# Fitting a nanobody to a LuxR-type domain

The target is a LuxR-type helix-turn-helix domain from a Pseudomonadota protein. The site considered here combines a largely nonpolar helical surface with neighboring loops and the chain's N-terminal stretch.

Target sequence: MNDAFHVEPLSCREKEMLKSLFNGISNREIAGRLFVSENTVKFHLKNIYSKLGVGNRLQAINAARALRLID

Starting nanobody: QVQLVESGGGLVQAGGSLRLSCAASGIEIRTYHMAWYRQDPGKQRALVARIAIVGSTNYDDSVKGRFTISRDNAKNTVHLQMNSLKPEDTAVYYCNARSPLSPLDYWGQGTQVTVSS

Folding the sequences together gives this model.
């Protein structure tokens, strides 16, 4: 059995993307700011959700608050 | 100084129940993913159950429906309710804490669970 909790922590880029979610910035806007496609943003969000143990945007925002990454 | 202290292990007959506890000090578990691992002689530690910072849980297939992980952030404790115990559940059980913000994790000393037939 794999140890899912040996997965790397959030990267600096992932932390910044998570902060953008809290500020209401859409995937399209995030993609524009990072010069990547919306599909690339979705891929990163999936990884962020996995690392936080959440399944959706609202849960991710709640996790970010608990981690003191946002006000 | 961070410590995780397991308790609640012991000897129990097959079909019985145990409740393991993990008391944390030096950290607030609210910001940690918490997990229980087991170690069989001569093997590496294997994940049994985990509970994320927002409360979502995952279980090894062998324990689904029999074991329940829970956390109490106010008391800084994590529990593993072990029901319908089988001899193959015999192992040392370890508490683990891991932050999504850091590669460092913490381990307890382990508690022995022995299930007799």
């Amino acid at each position: 059995m794999n140890d899912a909790f040996h997965v790397e922590p959030l990267s600096c880029r992932e932390k910044e993307m998570l902060k953008s979610l809290f500020n209401g910035i859409s995937n399209r806007e995030i993609a524009g700011r990072l010069f990547v496609s919306e599909n690339t943003v979705k891929f990163h969000l999936k990884n962020i959700y996995s690392k936080l143990g959440v399944g959706n945007r609202l849960q991710a925002i709640n996790a970010a608050r608990a981690l003191r990454l946002i006000d | 100084q961070v410590q995780l202290v397991e308790s609640g292990g012991g000897l129990v007959q097959a079909g019985g129940s145990l409740r393991l506890s993990c008391a944390a000090s030096g950290i607030e578990i609210r910001t940690y993913h918490m997990a229980w691992y087991r170690q069989d002689p001569g093997k590496q530690r294997a994940l049994v159950a985990r509970i994320a910072i927002v409360g979502s849980t995952n279980y090894d297939d062998s324990v689904k429906g029999r074991f329940t992980i829970s956390r109490d952030n106010a008391k800084n404790t994590v529990h593993l309710q072990m029901n319908s115990l089988k001899p193959e559940d015999t192992a040392v059980y370890y508490c683990n804490a891991r932050s999504p913000l850091s590669p460092l994790d913490y381990w307890g000393q382990g508690t022995q669970v022995t299930v007799s037939s």

All structures and outcomes here are computed predictions, untested by experiment. Numbering runs sequentially along each chain, without an antibody scheme. Each variant is built on, and compared with, the working design, meaning the best so far.

## CDR1 and the edge of CDR2

As far as binding the target goes, H to Y at position 33 is predicted to be detrimental. In CDR1, H33 hydrogen bonds to the backbone of target K51 and rests against target L52. With tyrosine, no reliable placement emerges, perhaps because the larger ring cannot keep that geometry. H33 stays.

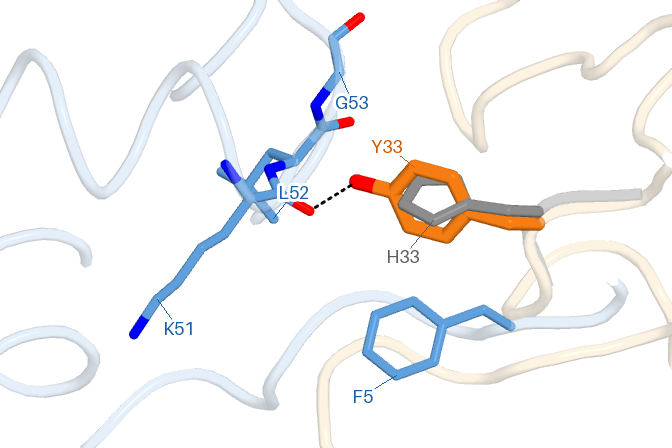
H to Y at position 33, with the old side chain gray, the new one orange, and target F5, K51, L52 and G53 blue. The close-ups each come from a single predicted structure, whose polar contacts are dashed; the description keeps to bonds found in a majority of the models.

S to Y at position 56, in CDR2, seems to leave predicted affinity intact. Serine's hydrogen bond to the backbone of target G53 gives way to packing against target V54 and Q59, while the binder's own V54 trades target V54 for N62. These exchanges may cancel out, and S56 remains.

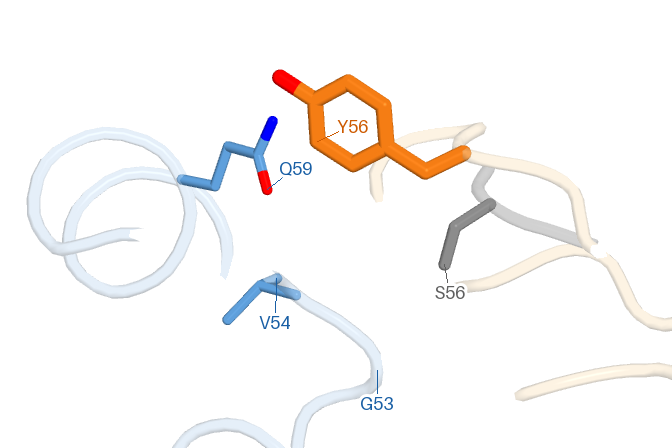
S to Y at position 56, beside target G53, V54 and Q59.

As for R to G at position 30, the binder is expected to bind about as well as before. This CDR1 arginine hydrogen bonds to the backbone of target A66 but sits near the similarly charged target R68. Glycine loses the bond, while binder E28 gains a salt bridge with R68, a plausible compensation. The substitution is not kept.

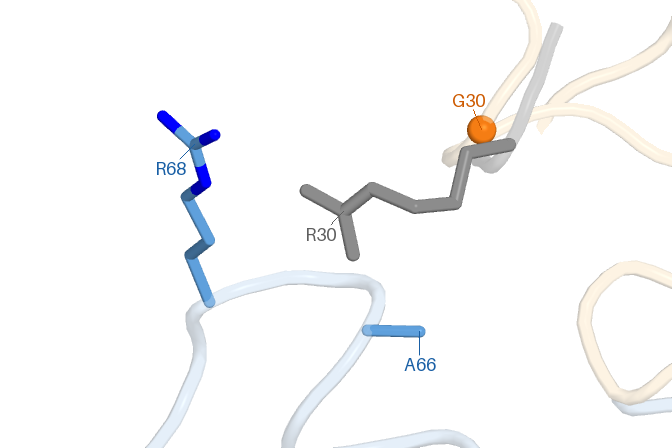
R to G at position 30, near target A66 and R68.

## CDR3 and CDR2

The next variant pairs Y to I at position 59 with L to I at position 101, and the computed call on binding is favorable. Position 59, in CDR2, has no stable target contact either way. In CDR3, I101 keeps leucine's contacts with target L67 and L69 and adds a backbone hydrogen bond to target K15. Meanwhile, binder R30 loses its bond to target A66, and binder P100 its contact with target L52. Neither substitution can take sole credit, and both enter the working design.

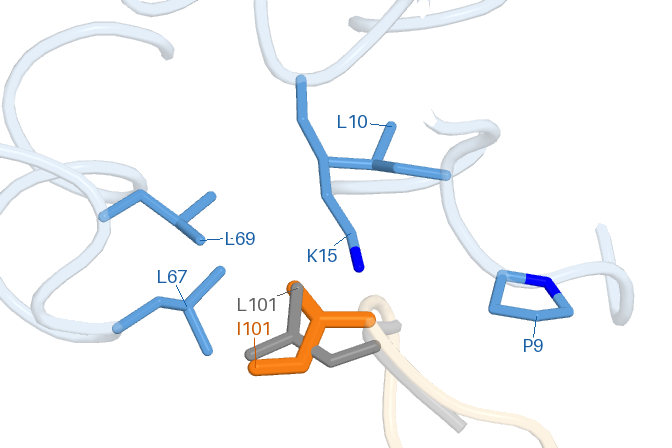
L to I at position 101, with target K15, L67 and L69.

Predicted binding under S to N at position 102 is preserved. Both small polar residues only graze target P9, suggesting that this CDR3 position contributes little. The working design keeps serine.

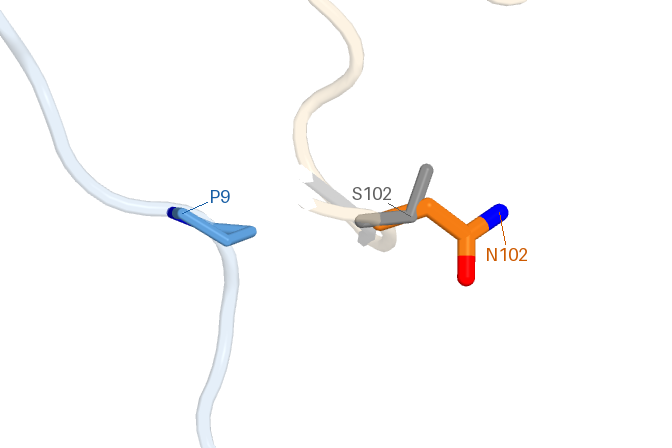
S to N at position 102, next to target P9.

The modelled binding call for A to Y at position 52 is a large gain. This CDR2 alanine contacts target F5 and G53, whereas tyrosine lies against target L52 and G53. Binder R50 also shifts from target F5 to V7. Glycine leaves its backbone accessible, and a flat ring probably covers that surface much better than a methyl group. Y52 is carried forward.

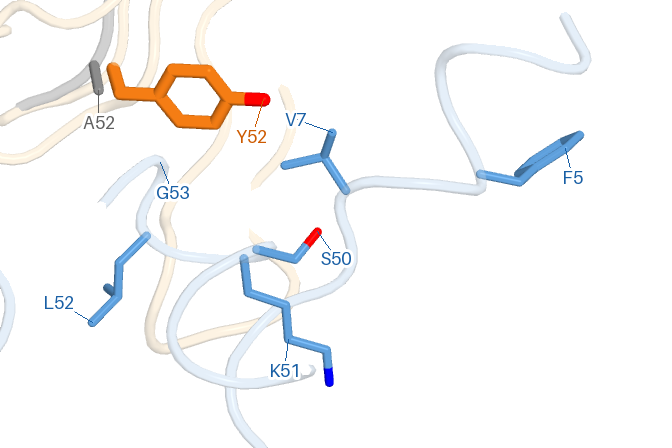
A to Y at position 52, with target F5, V7, L52 and G53.

For binding the target, P to Y at position 100 is predicted to be highly detrimental. In CDR3, P100 forms a backbone-to-backbone hydrogen bond with target L10 and leans on target L67, but the tyrosine variant cannot be placed with confidence. Proline's compact, rigid ring may hold the loop in a suitable shape, and it stays.

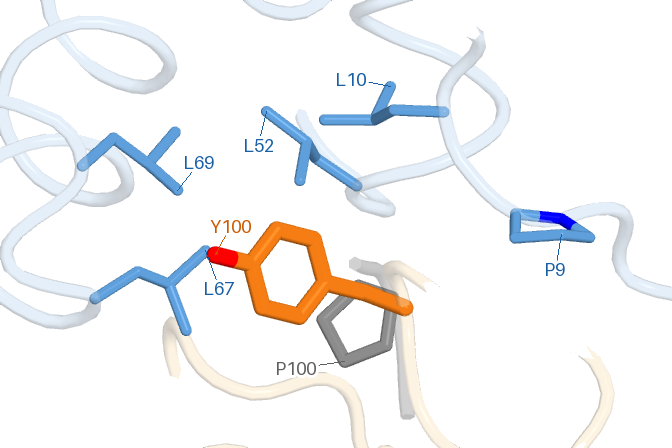
P to Y at position 100, near target L10, L52 and L67.

## Along CDR2

I to V at position 53 appears to leave computed affinity intact. Isoleucine reaches target A63 and L67, while the shorter valine retains only L67. A smaller branched, nonpolar residue seems sufficient, but it offers no advantage and I53 remains.

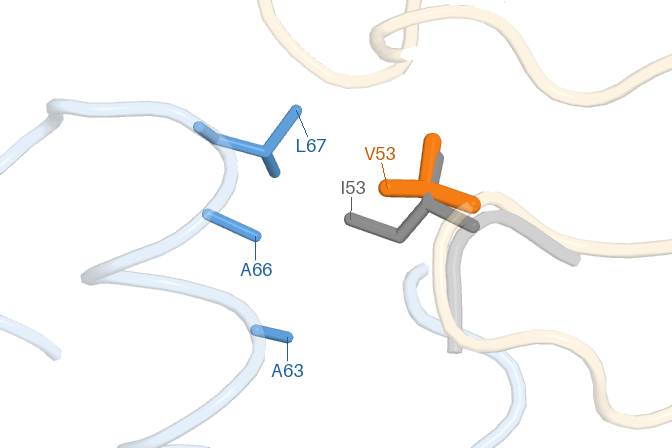
I to V at position 53, facing target A63, A66 and L67.

With R to I at position 50, the binder ends up binding about as well in the prediction. Arginine sits against target V7, which isoleucine only brushes, and binder R98 picks up a hydrogen bond to that valine's backbone. One may offset the other. R50 is retained.

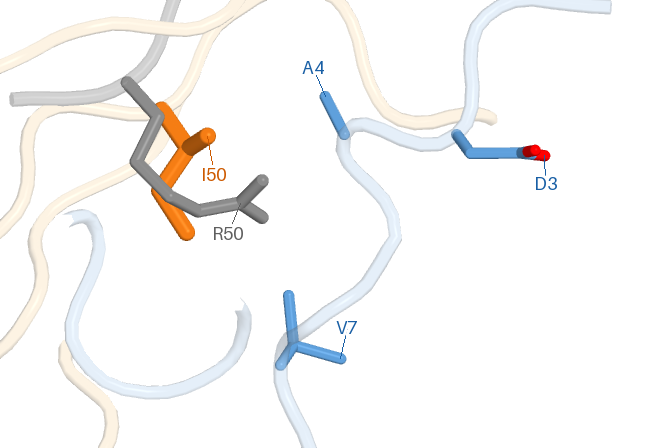
R to I at position 50, with target D3, A4 and V7.

Y to D at position 52 is evaluated together with S to R at position 102, and the predicted effect on binding is strongly unfavorable. Beforehand, Y52 covers target L52 and G53 and S102 skims target P9; afterward, there is no dependable bound arrangement. Replacing the ring with a charge beside a leucine could be costly, but the arginine's share cannot be separated. Both are dropped.

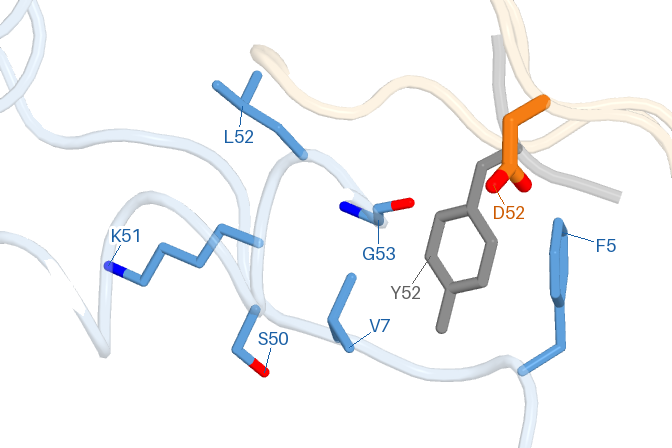
Y to D at position 52, beside target K51, L52 and G53.

Modelled binding under V to M at position 54 is improved. Methionine keeps valine's contacts with target V54 and A63 and extends to target N62. Its longer, flexible side chain probably follows the helix surface more closely. M54 joins the working design.

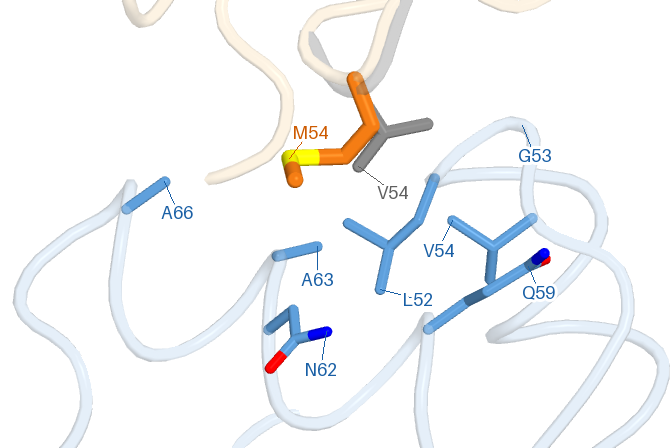
V to M at binder position 54, with target V54, N62 and A63.

The binding call for Y to I at position 52 is a large predicted loss. Where tyrosine lies against target L52 and G53, isoleucine makes only glancing contact with them and with K51. Binder H33, I53 and M54 also lose their packing against target L52, A63 and N62, respectively. Hydrophobicity alone seems insufficient, and the ring may help seat its neighbors. Y52 stays.

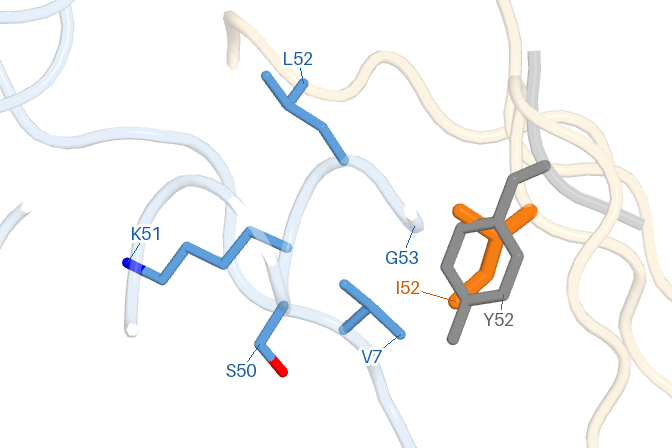
Y to I at position 52, near target K51, L52 and G53.

## The CDR3 loop and its backbone

As far as predicted binding goes, I to L at position 101 is neutral. The restored leucine keeps the contacts with target L67 and L69, and even the backbone hydrogen bond to target K15, so that bond does not require isoleucine. The earlier paired gain may therefore owe something to position 59, although its contacts offer no explanation. I101 remains.

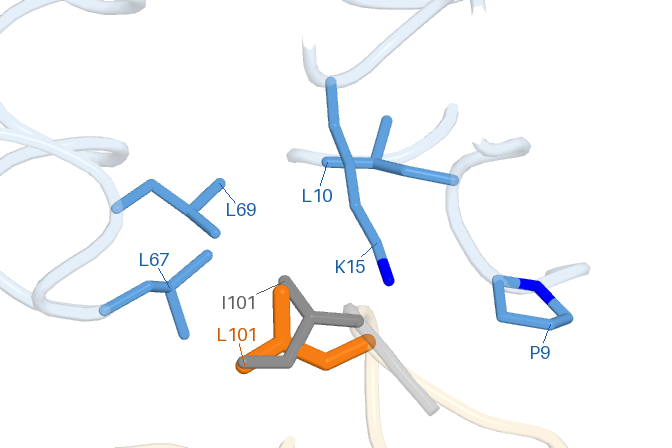
I to L at position 101, with target K15, L67 and L69.

P to Y at position 100, now with M54 present, seems to diminish predicted affinity sharply. Tyrosine keeps proline's bond to target L10 and contact with L67, and adds target L52. However, binder H33 loses its hold on target K51 and L52 and meets V7 instead, while binder I53 slips from target A63 to A66. The bulky ring appears to gain its contact at the expense of the surrounding fit, and it is not adopted.

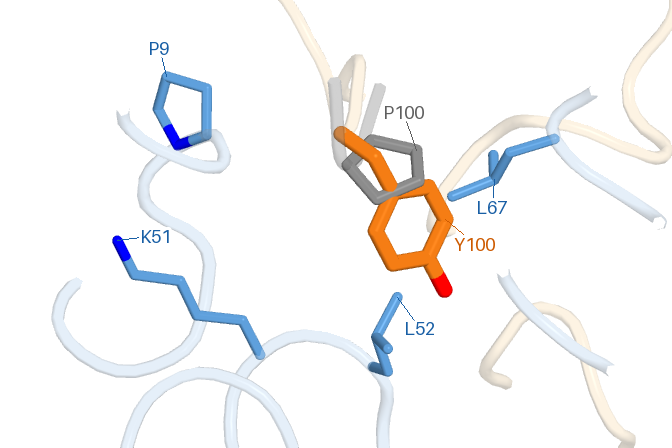
P to Y at position 100, among target P9, K51, L52 and L67.

As for R to L at position 98 combined with P to I at position 100, the binder is expected to bind far worse. L98 settles against target V7, where arginine only skirts H6 and V7. I100 keeps proline's interactions with target L10 and L67 and adds P9 and K51. These contacts do not explain the decline. Lost proline rigidity would fit every variant at position 100, but position 98 may also matter. Neither substitution is kept.

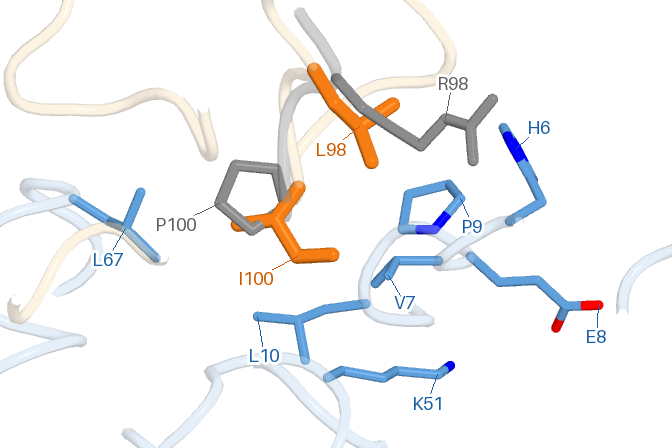
R to L at position 98 and P to I at position 100, with target V7, P9, L10, K51 and L67.

## Where CDR2 meets the target's loop and helix

I to V at position 53 is evaluated again, this time beside M54, and the computed call on binding is neutral. Isoleucine's packing against target A63 and L67 dwindles to light contact with target L52 and L67. The position apparently tolerates a looser fit, and I53 stays.

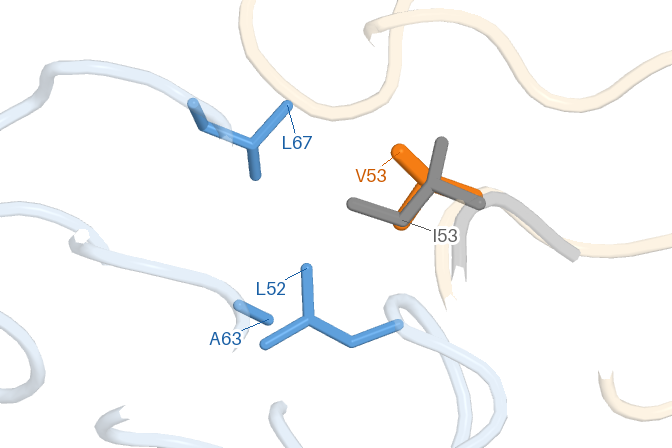
I to V at position 53, near target L52, A63 and L67.

Under Y to F at position 52, predicted binding is preserved. Phenylalanine covers target L52 and G53 as tyrosine does, and also reaches target V7. This suggests that the aromatic ring matters and the hydroxyl is dispensable. The working design keeps Y52.

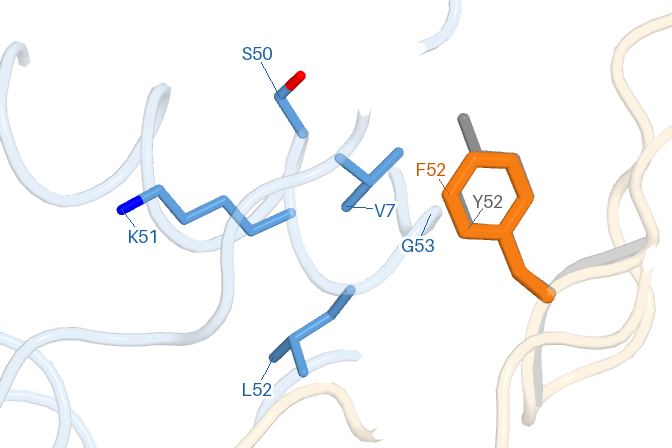
Y to F at position 52, with target V7, L52 and G53.

The computed binding call for I to Y at position 53 is a large loss. Isoleucine fits against target A63 and L67, whereas tyrosine yields no trustworthy placement. Since valine is tolerated, excess bulk is a likely cause. I53 is retained.

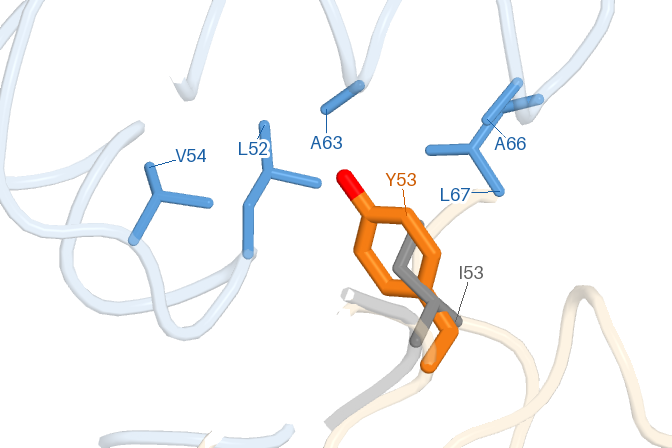
I to Y at position 53, facing target A63, A66 and L67.

In terms of binding, M to W at position 54 is predicted to be strongly detrimental. Both residues contact target V54, N62 and A63, so the partners alone do not account for the difference. The broad, rigid indole may adapt to this surface less well than an aliphatic chain. M54 stays.

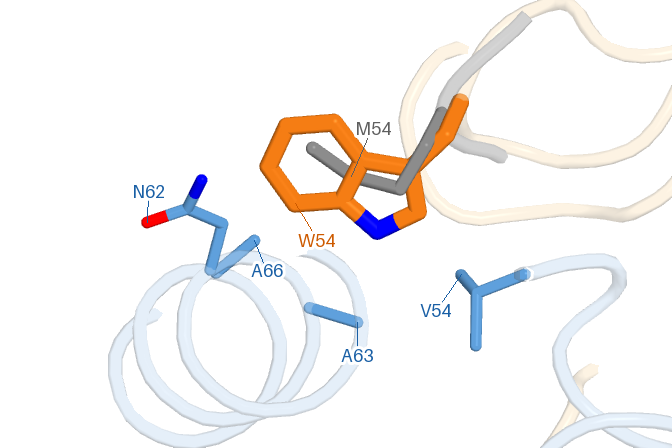
M to W at binder position 54, beside target V54, N62 and A63.

## The whole interface

The best design overall carries A to Y at position 52, V to M at position 54, Y to I at position 59 and L to I at position 101. It is predicted to bind far better than the starting nanobody, with moderate confidence in the modelled interface.

Final sequence: QVQLVESGGGLVQAGGSLRLSCAASGIEIRTYHMAWYRQDPGKQRALVARIYIMGSTNIDDSVKGRFTISRDNAKNTVHLQMNSLKPEDTAVYYCNARSPISPLDYWGQGTQVTVSS

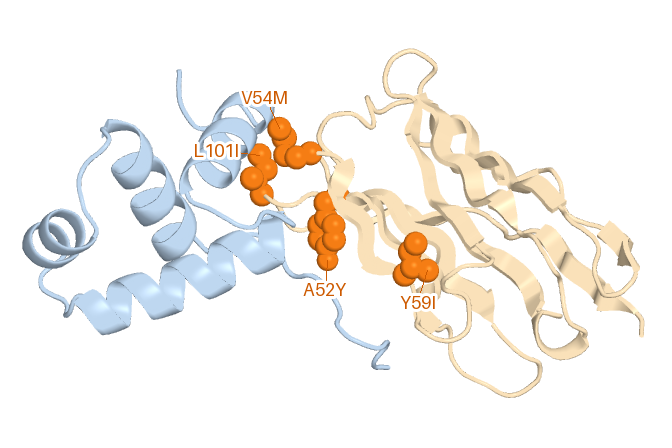
The final complex, with the target pale blue, the binder pale orange, and side chains that differ from the start as orange spheres.

The predictions favor a binder whose CDR2 side chains are matched to the target in shape. That means an aromatic ring at position 52 over target L52 and G53, a modest branched residue at 53 near target L67, and a flexible methionine at 54 along target V54, N62 and A63. In CDR3, they favor proline at 100, with its backbone bonded to target L10, and either isoleucine or leucine at 101 against target L67 and L69. In CDR1, histidine at 33 is worth keeping beside the backbone of target K51.

Binder positions 30, 50, 56 and 102 tolerate the single substitutions tried. The predictions argue against giving up the ring at 52, replacing proline at 100, or introducing tyrosine at 33 or 53 or tryptophan at 54. A bulkier side chain can keep or even add contacts while the design as a whole fares worse.